User: The target is a Roadblock/LAMTOR2 domain-containing protein from Thermofilum pendens: MSKPLVEIEELTTESVTKLLLSLGAERVAVFSEDWKLLFAHPTEEEGDSLKSIGASLSIFLDESSPWLFLRREERTVVLVKVEGAFIVVEGDIKPSDADLVVLLGRLLVE

The starting binder is a nanobody, numbered sequentially along its chain: QVQLQESGGGSVQAGGSLTLSCAASGYTYSISAIGWFRQAPGKENEGVAAIRTRTGRTTYADSVKGRFTISRDNAKDTVYLRMNSLKPEDTAIYYCASPDLHLSGGYHTIYWGQGTQVTVSS

This is the structural model for those sequences.
Amino acid sequence: MSKPLVEIEELTTESVTKLLLSLGAERVAVFSEDWKLLFAHPTEEEGDSLKSIGASLSIFLDESSPWLFLRREERTVVLVKVEGAFIVVEGDIKPSDADLVVLLGRLLVE
Amino acid sequence: QVQLQESGGGSVQAGGSLTLSCAASGYTYSISAIGWFRQAPGKENEGVAAIRTRTGRTTYADSVKGRFTISRDNAKDTVYLRMNSLKPEDTAIYYCASPDLHLSGGYHTIYWGQGTQVTVSS
């Protein structure tokens, strides 16, 4: 059982991003509620490229359904809404890892 | 499986109104929300409006607030998008879509309709 991915170490944006990459993420972005880029990996350009699909799909999110995992073929988008931010993760992410990717995405904002 | 079919598209002059319909069929018991998206030539897909089927709660893109209304027929698996005060920039193919609810409370699949064209001339 590998529940604690970073047991004693402080969780940082860098360490959380590395964990997301280990689960198949390739592009990661955090946006404000008005869709301004706050964080990007690997580059600002690649992170900002997630804005349009994130904003479009966000119409489905609310407090009772705050995340969406969309997989088509071998491409996955995970969209998470938190207070004050949207997190968008894109890559080849297995459905069995959805809950963990959602959790790690939230940690990027706190 | 869920099948979605849009209807009600057409041509209208700026300032006019149209109502789009999205009929759902198949395993509709799994539908928890239905939304409208649009794609204009050379532009990216834009989420327009969504309605939660059990609560009736609605969400709108800022670009359509006050002009568009999403509603659901309680007796049928049909969702409507009433579009008032139409502008040329509303010209697009409109798609309805429905996410499938995941056991952990999110969404994990989106079913899409085939699309219906809306053209607003100035």

How does it sit?

Advisor: All structures and binding outcomes here are computed, not measured. The binder's Ala33, Phe37, Ala50 and Pro99 surround Phe60 on a target helix, while its Arg52 and Arg57 form salt bridges with target Asp62. In the CDR3 loop, Tyr107 pairs backbones with target Trp67 and Phe69. This design is our template, the best so far, on which each trial builds.

User: Is binding worse after Ala33Val, His102Ile and Tyr107Leu?

Advisor: Yes, it is predicted to be far worse. Val33 still meets target Phe60, but Ile102 loses target Trp67. Leu107 rests against Trp67 instead, giving up tyrosine's backbone pairing and hydrogen bond to target Ser65, which may loosen CDR3.

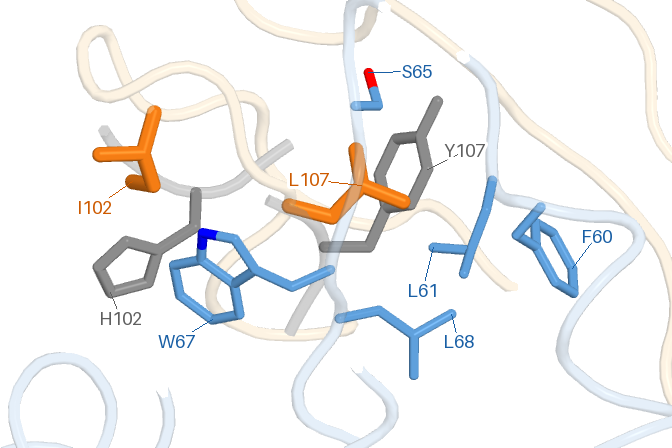
Tyr107Leu and His102Ile near target Phe60, Ser65 and Trp67, with old side chains gray, new ones orange and target residues blue. These views use one predicted model apiece and draw its polar contacts as dashes; the discussion ignores those that don't recur across predictions.

User: Do Gly105Ser and Gly106Tyr improve binding?

Advisor: No, predicted binding declines. Both CDR3 glycines graze the target, whereas neither replacement keeps steady contact. The pose shifts and Tyr107 leaves target Phe60, perhaps because the loop loses flexibility.

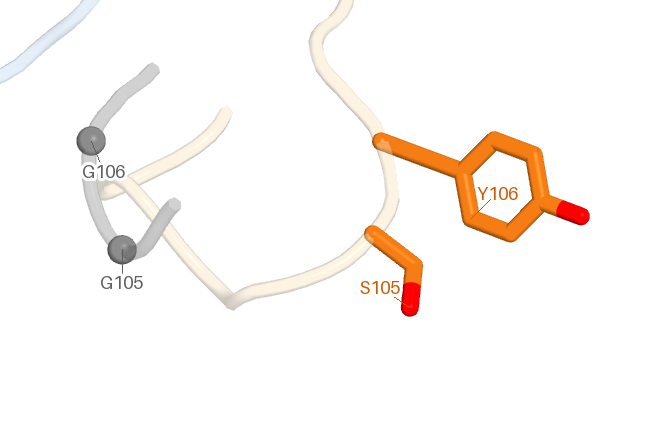
Gly105Ser and Gly106Tyr, with the old binder laid onto the new pose.

User: Is binding enhanced by Ser104Val, Tyr107Leu and His108Asp?

Advisor: No, it is greatly diminished in the prediction. Val104 lacks the hydroxyl that bonds serine to target Asp99. Leu107 keeps the packing and backbone pairing but loses the hydrogen bond to target Ser65. Asp108, like histidine, only brushes target Phe69.

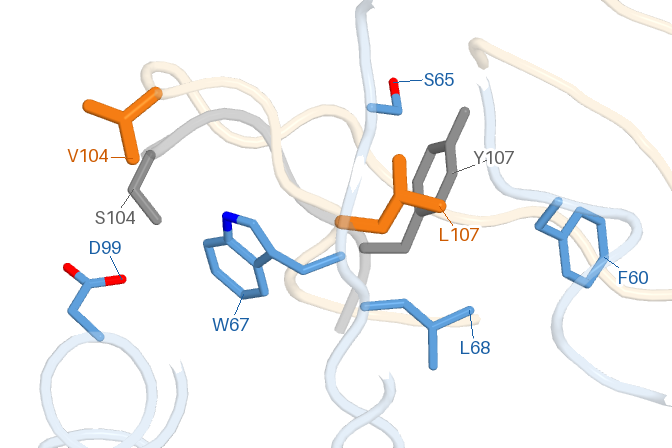
Tyr107Leu and Ser104Val near target Ser65, Trp67 and Asp99.

User: What is the verdict on Ala97Pro, Gly105Arg and Ile110Phe?

Advisor: Unfavourable; predicted binding falls sharply, and no reliable pose emerges. In the template, Ile110 nestles against target Leu68 and Leu70. A ring might crowd that spot, or proline might distort the base of CDR3.

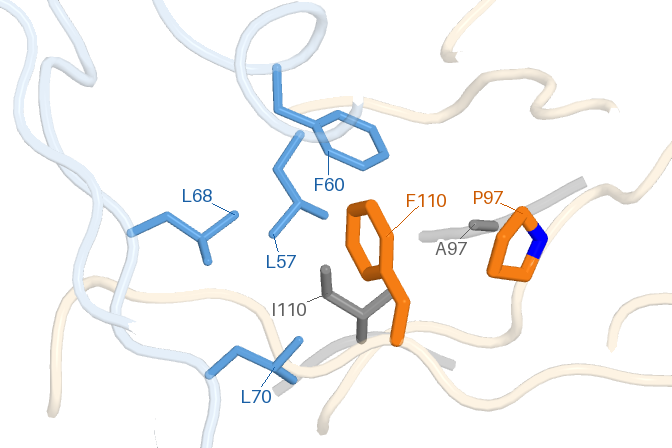
Ile110Phe and Ala97Pro laid onto the template's pose, near target Phe60, Leu68 and Leu70.

User: Does binding worsen with Arg57Lys, Thr59Met and His102Trp?

Advisor: Yes, the modelled loss is large. In CDR2, Lys57 preserves the salt bridge to target Asp62, but Met59 trades target Ile59 for that charged residue, probably a poorer partner. Trp102 loses target Trp67.

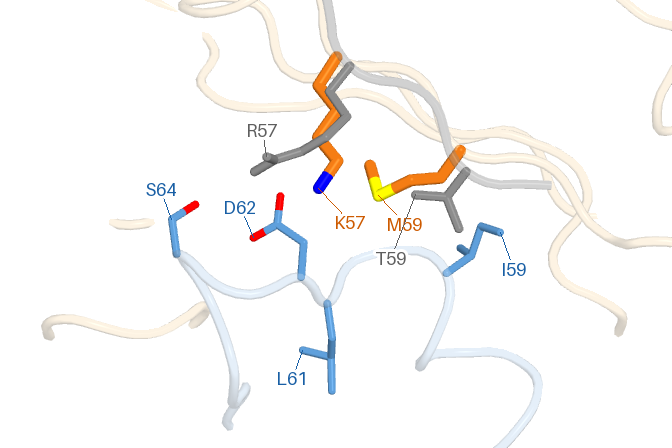
Arg57Lys and Thr59Met near target Ile59 and Asp62.

User: Does binding improve with Arg57Thr, Pro99Asp and Gly105Asp?

Advisor: No, it is predicted to decline steeply, leaving the pose uncertain. Threonine cannot supply the salt bridge to target Asp62, and Asp99 puts a charge where proline meets hydrophobic target Phe60. Either could contribute.

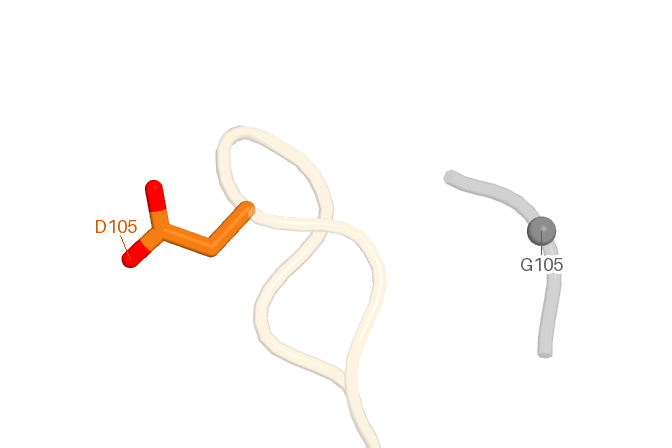
Gly105Asp laid onto the template's pose.

User: Do Pro99Leu and His108Asn enhance binding?

Advisor: Yes, predicted binding is enhanced, and this becomes the template. Leu99 keeps target Phe60 and also reaches target Leu68. Where histidine only skims the target, Asn108 packs against its Leu68 and Leu70 and pairs backbones with its Phe69 and Arg71. Tyr107 now lies against target Phe69, Arg71 and Pro95. CDR3 seems better seated along the strand, though neither replacement can be credited alone.

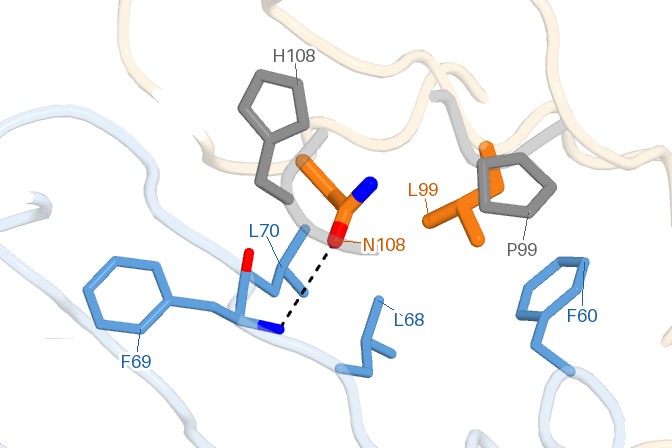
His108Asn and Pro99Leu near target Phe60, Leu68, Phe69 and Leu70.

User: How would you judge Gly105Thr, Tyr107Leu and Thr109Asp?

Advisor: Favourable; computed binding goes up, and all three join the template. Thr105 settles against target Pro95, which glycine hardly reaches. Leu107 keeps target Phe69 and Arg71 while trading Pro95 for Leu70. Asp109 turns a glancing contact with Arg71 into a salt bridge. Tyr107Leu also appears in earlier losing trials, so its effect may depend on its neighbours.

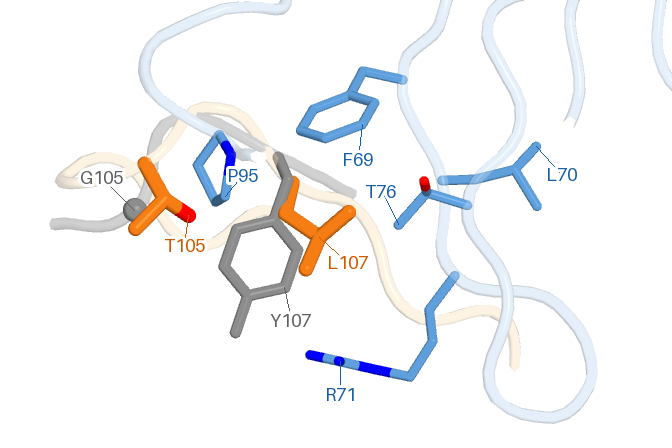
Tyr107Leu and Gly105Thr near target Phe69, Leu70, Arg71 and Pro95.

User: Is it a worse binder with Gly35Arg, Thr105Val and Asn108Phe?

Advisor: Yes, far worse by prediction, with no dependable pose. Arginine brings bulk and charge to CDR1 beside target Phe60, valine removes a hydroxyl near target Pro95, and phenylalanine may not fit asparagine's place against the strand.

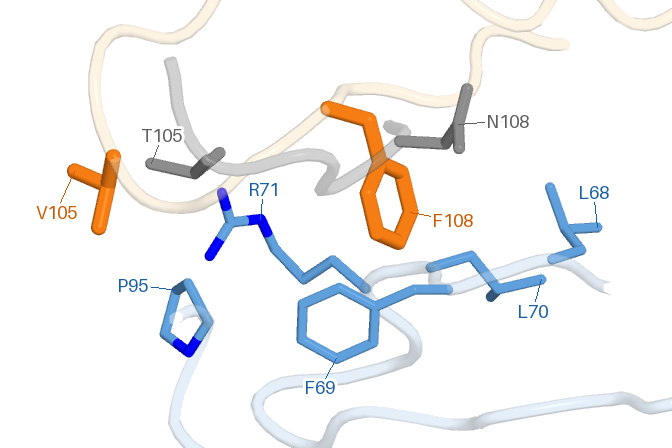
Asn108Phe and Thr105Val laid onto the template's pose, near target Phe69, Arg71 and Pro95.

User: Is binding improved by Ala50Gly, Thr59Asn and Leu107Phe?

Advisor: No, a large decline is expected. Gly50 gives up alanine's packing on target Ile59 and Phe60. Asn59 gains hydrogen bonds to the target backbone, and Phe107 reaches target Thr76, Pro95 and Ala98. However, Phe107 leaves target Leu70 and binder Asp109 loses its salt bridge, so the new contacts apparently do not compensate.

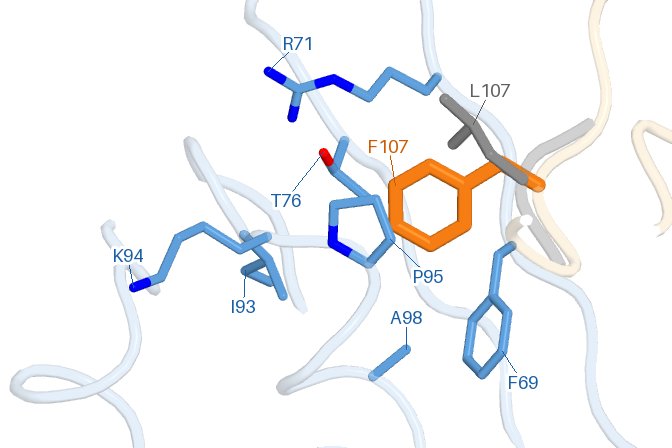
Leu107Phe near target Phe69, Arg71, Thr76 and Pro95.

User: Do Ile34Val, Asn108Asp and Ile110Val strengthen binding?

Advisor: No, modelled binding is much diminished. Val34 still brushes target Phe60, but the pose shifts and Asp108 and Val110 lose steady contact. Aspartate lacks asparagine's side-chain hydrogen-bond donor, which may help explain the lost grip on the target strand.

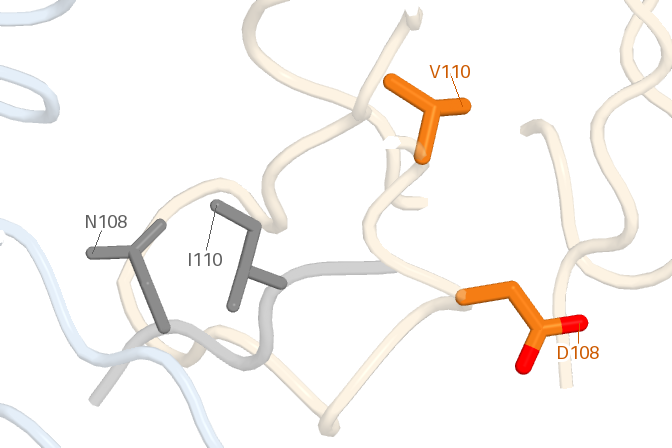
Asn108Asp and Ile110Val, with the old binder laid onto the new pose.

User: What verdict do Arg57Phe, Thr105Pro and Ile110Phe get?

Advisor: Unfavourable; predicted binding drops steeply, and the pose is unresolved. Phenylalanine cannot replace arginine's salt bridge to target Asp62. Pro105 may constrain CDR3, while Phe110 adds bulk where isoleucine only grazes the target.

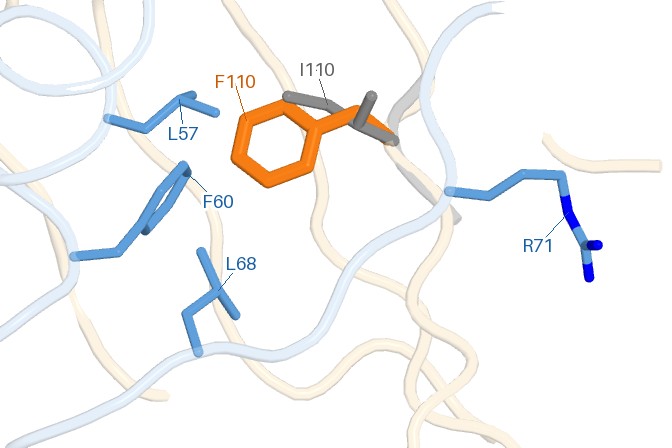
Ile110Phe laid onto the template's pose, near target Leu57, Phe60 and Arg71.

User: Is binding weaker after Thr59Met, Leu99Val and Thr105Ile?

Advisor: Yes, it is predicted to be much weaker, without a trustworthy pose. Valine may be too short to span target Phe60 and Leu68 as leucine does, and both threonines give way to larger, nonpolar residues.

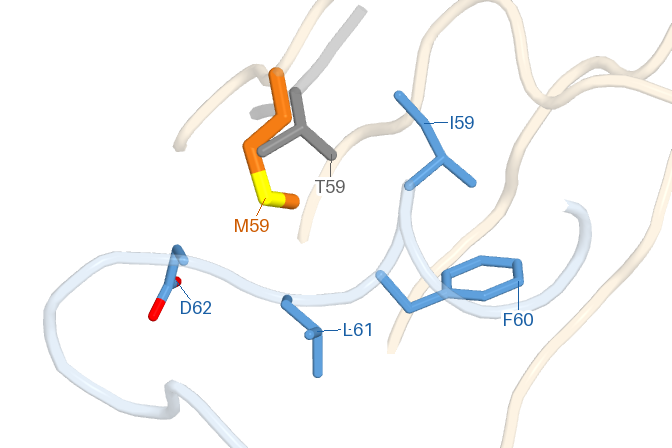
Thr59Met near target Ile59, Leu61 and Asp62.

User: Do Arg52Ile and Leu107Val give improved binding?

Advisor: No, computed binding declines. Ile52 loses arginine's salt bridge to target Asp62 and hydrogen bond to the target Phe60 backbone, both beyond a hydrocarbon side chain. The shorter Val107 exchanges target Leu70 for Pro95.

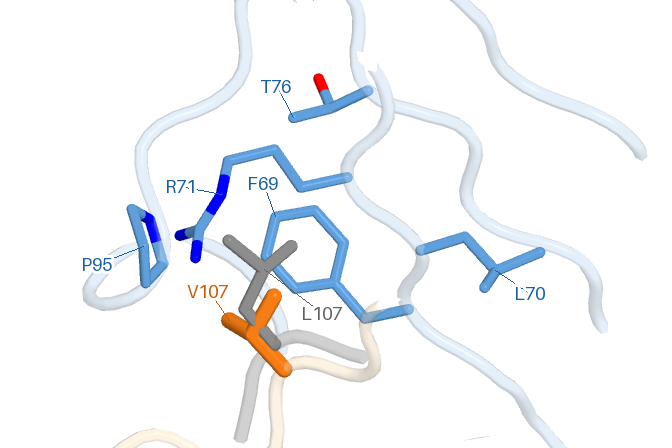
Leu107Val near target Phe69, Leu70, Arg71 and Pro95.

User: Is binding enhanced with Thr105Leu, Leu107Tyr and Asp109Gln?

Advisor: No, predicted binding is diminished. Leu105 only skims target Pro95, Tyr107 loses target Leu70, and neutral Gln109 cannot keep the salt bridge to target Arg71.

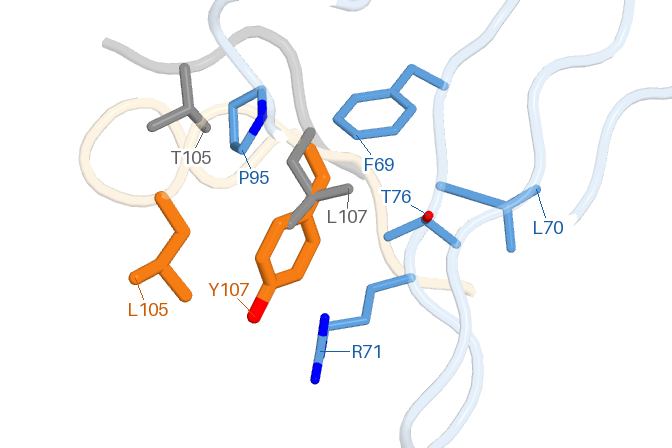
Leu107Tyr and Thr105Leu near target Leu70, Arg71 and Pro95.

User: What is your verdict on Thr59Ile and Thr105Val?

Advisor: Unfavourable; expected binding goes far down, and no clear pose is found. Both replacements remove a hydroxyl, but neither threonine shows a hydrogen bond to the target in the template, so the contacts do not explain the loss.

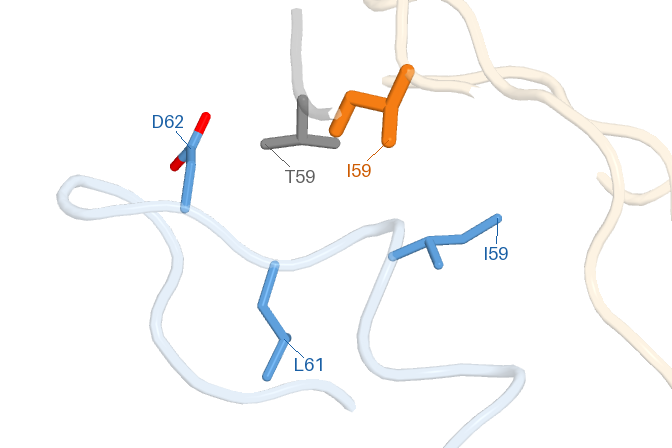
Thr59Ile near target Ile59, Leu61 and Asp62.

User: Which design is best overall?

Advisor: The one carrying Pro99Leu, Gly105Thr, Tyr107Leu, His108Asn and Thr109Asp, predicted with a confident interface to bind far better than the start: QVQLQESGGGSVQAGGSLTLSCAASGYTYSISAIGWFRQAPGKENEGVAAIRTRTGRTTYADSVKGRFTISRDNAKDTVYLRMNSLKPEDTAIYYCASLDLHLSTGLNDIYWGQGTQVTVSS

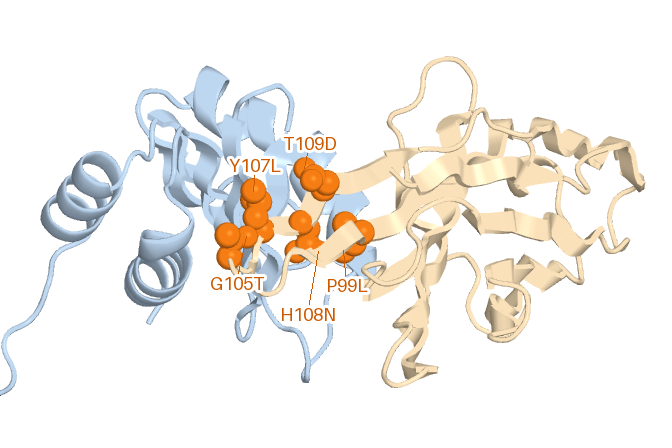
The final complex, with the target pale blue, the binder pale orange and changed side chains as orange spheres.

User: What does this target want from a binder?

Advisor: The predictions favour nonpolar cover for target Phe60 from binder Ala33, Phe37, Ala50 and Leu99, with positive charges at binder positions 52 and 57 facing target Asp62. Along the target's Leu68 to Arg71 strand, they favour a leucine at binder position 107 reaching Leu70, an asparagine at 108 pairing with the backbone, and an aspartate at 109 meeting Arg71. Small, polar Thr105 suits the spot beside target Pro95.

They argue against breaking those salt bridges, putting charge beside target Phe60, or replacing binder Asn108, Thr59 or Thr105. Because the replacements always come in groups, each single-position preference remains an inference.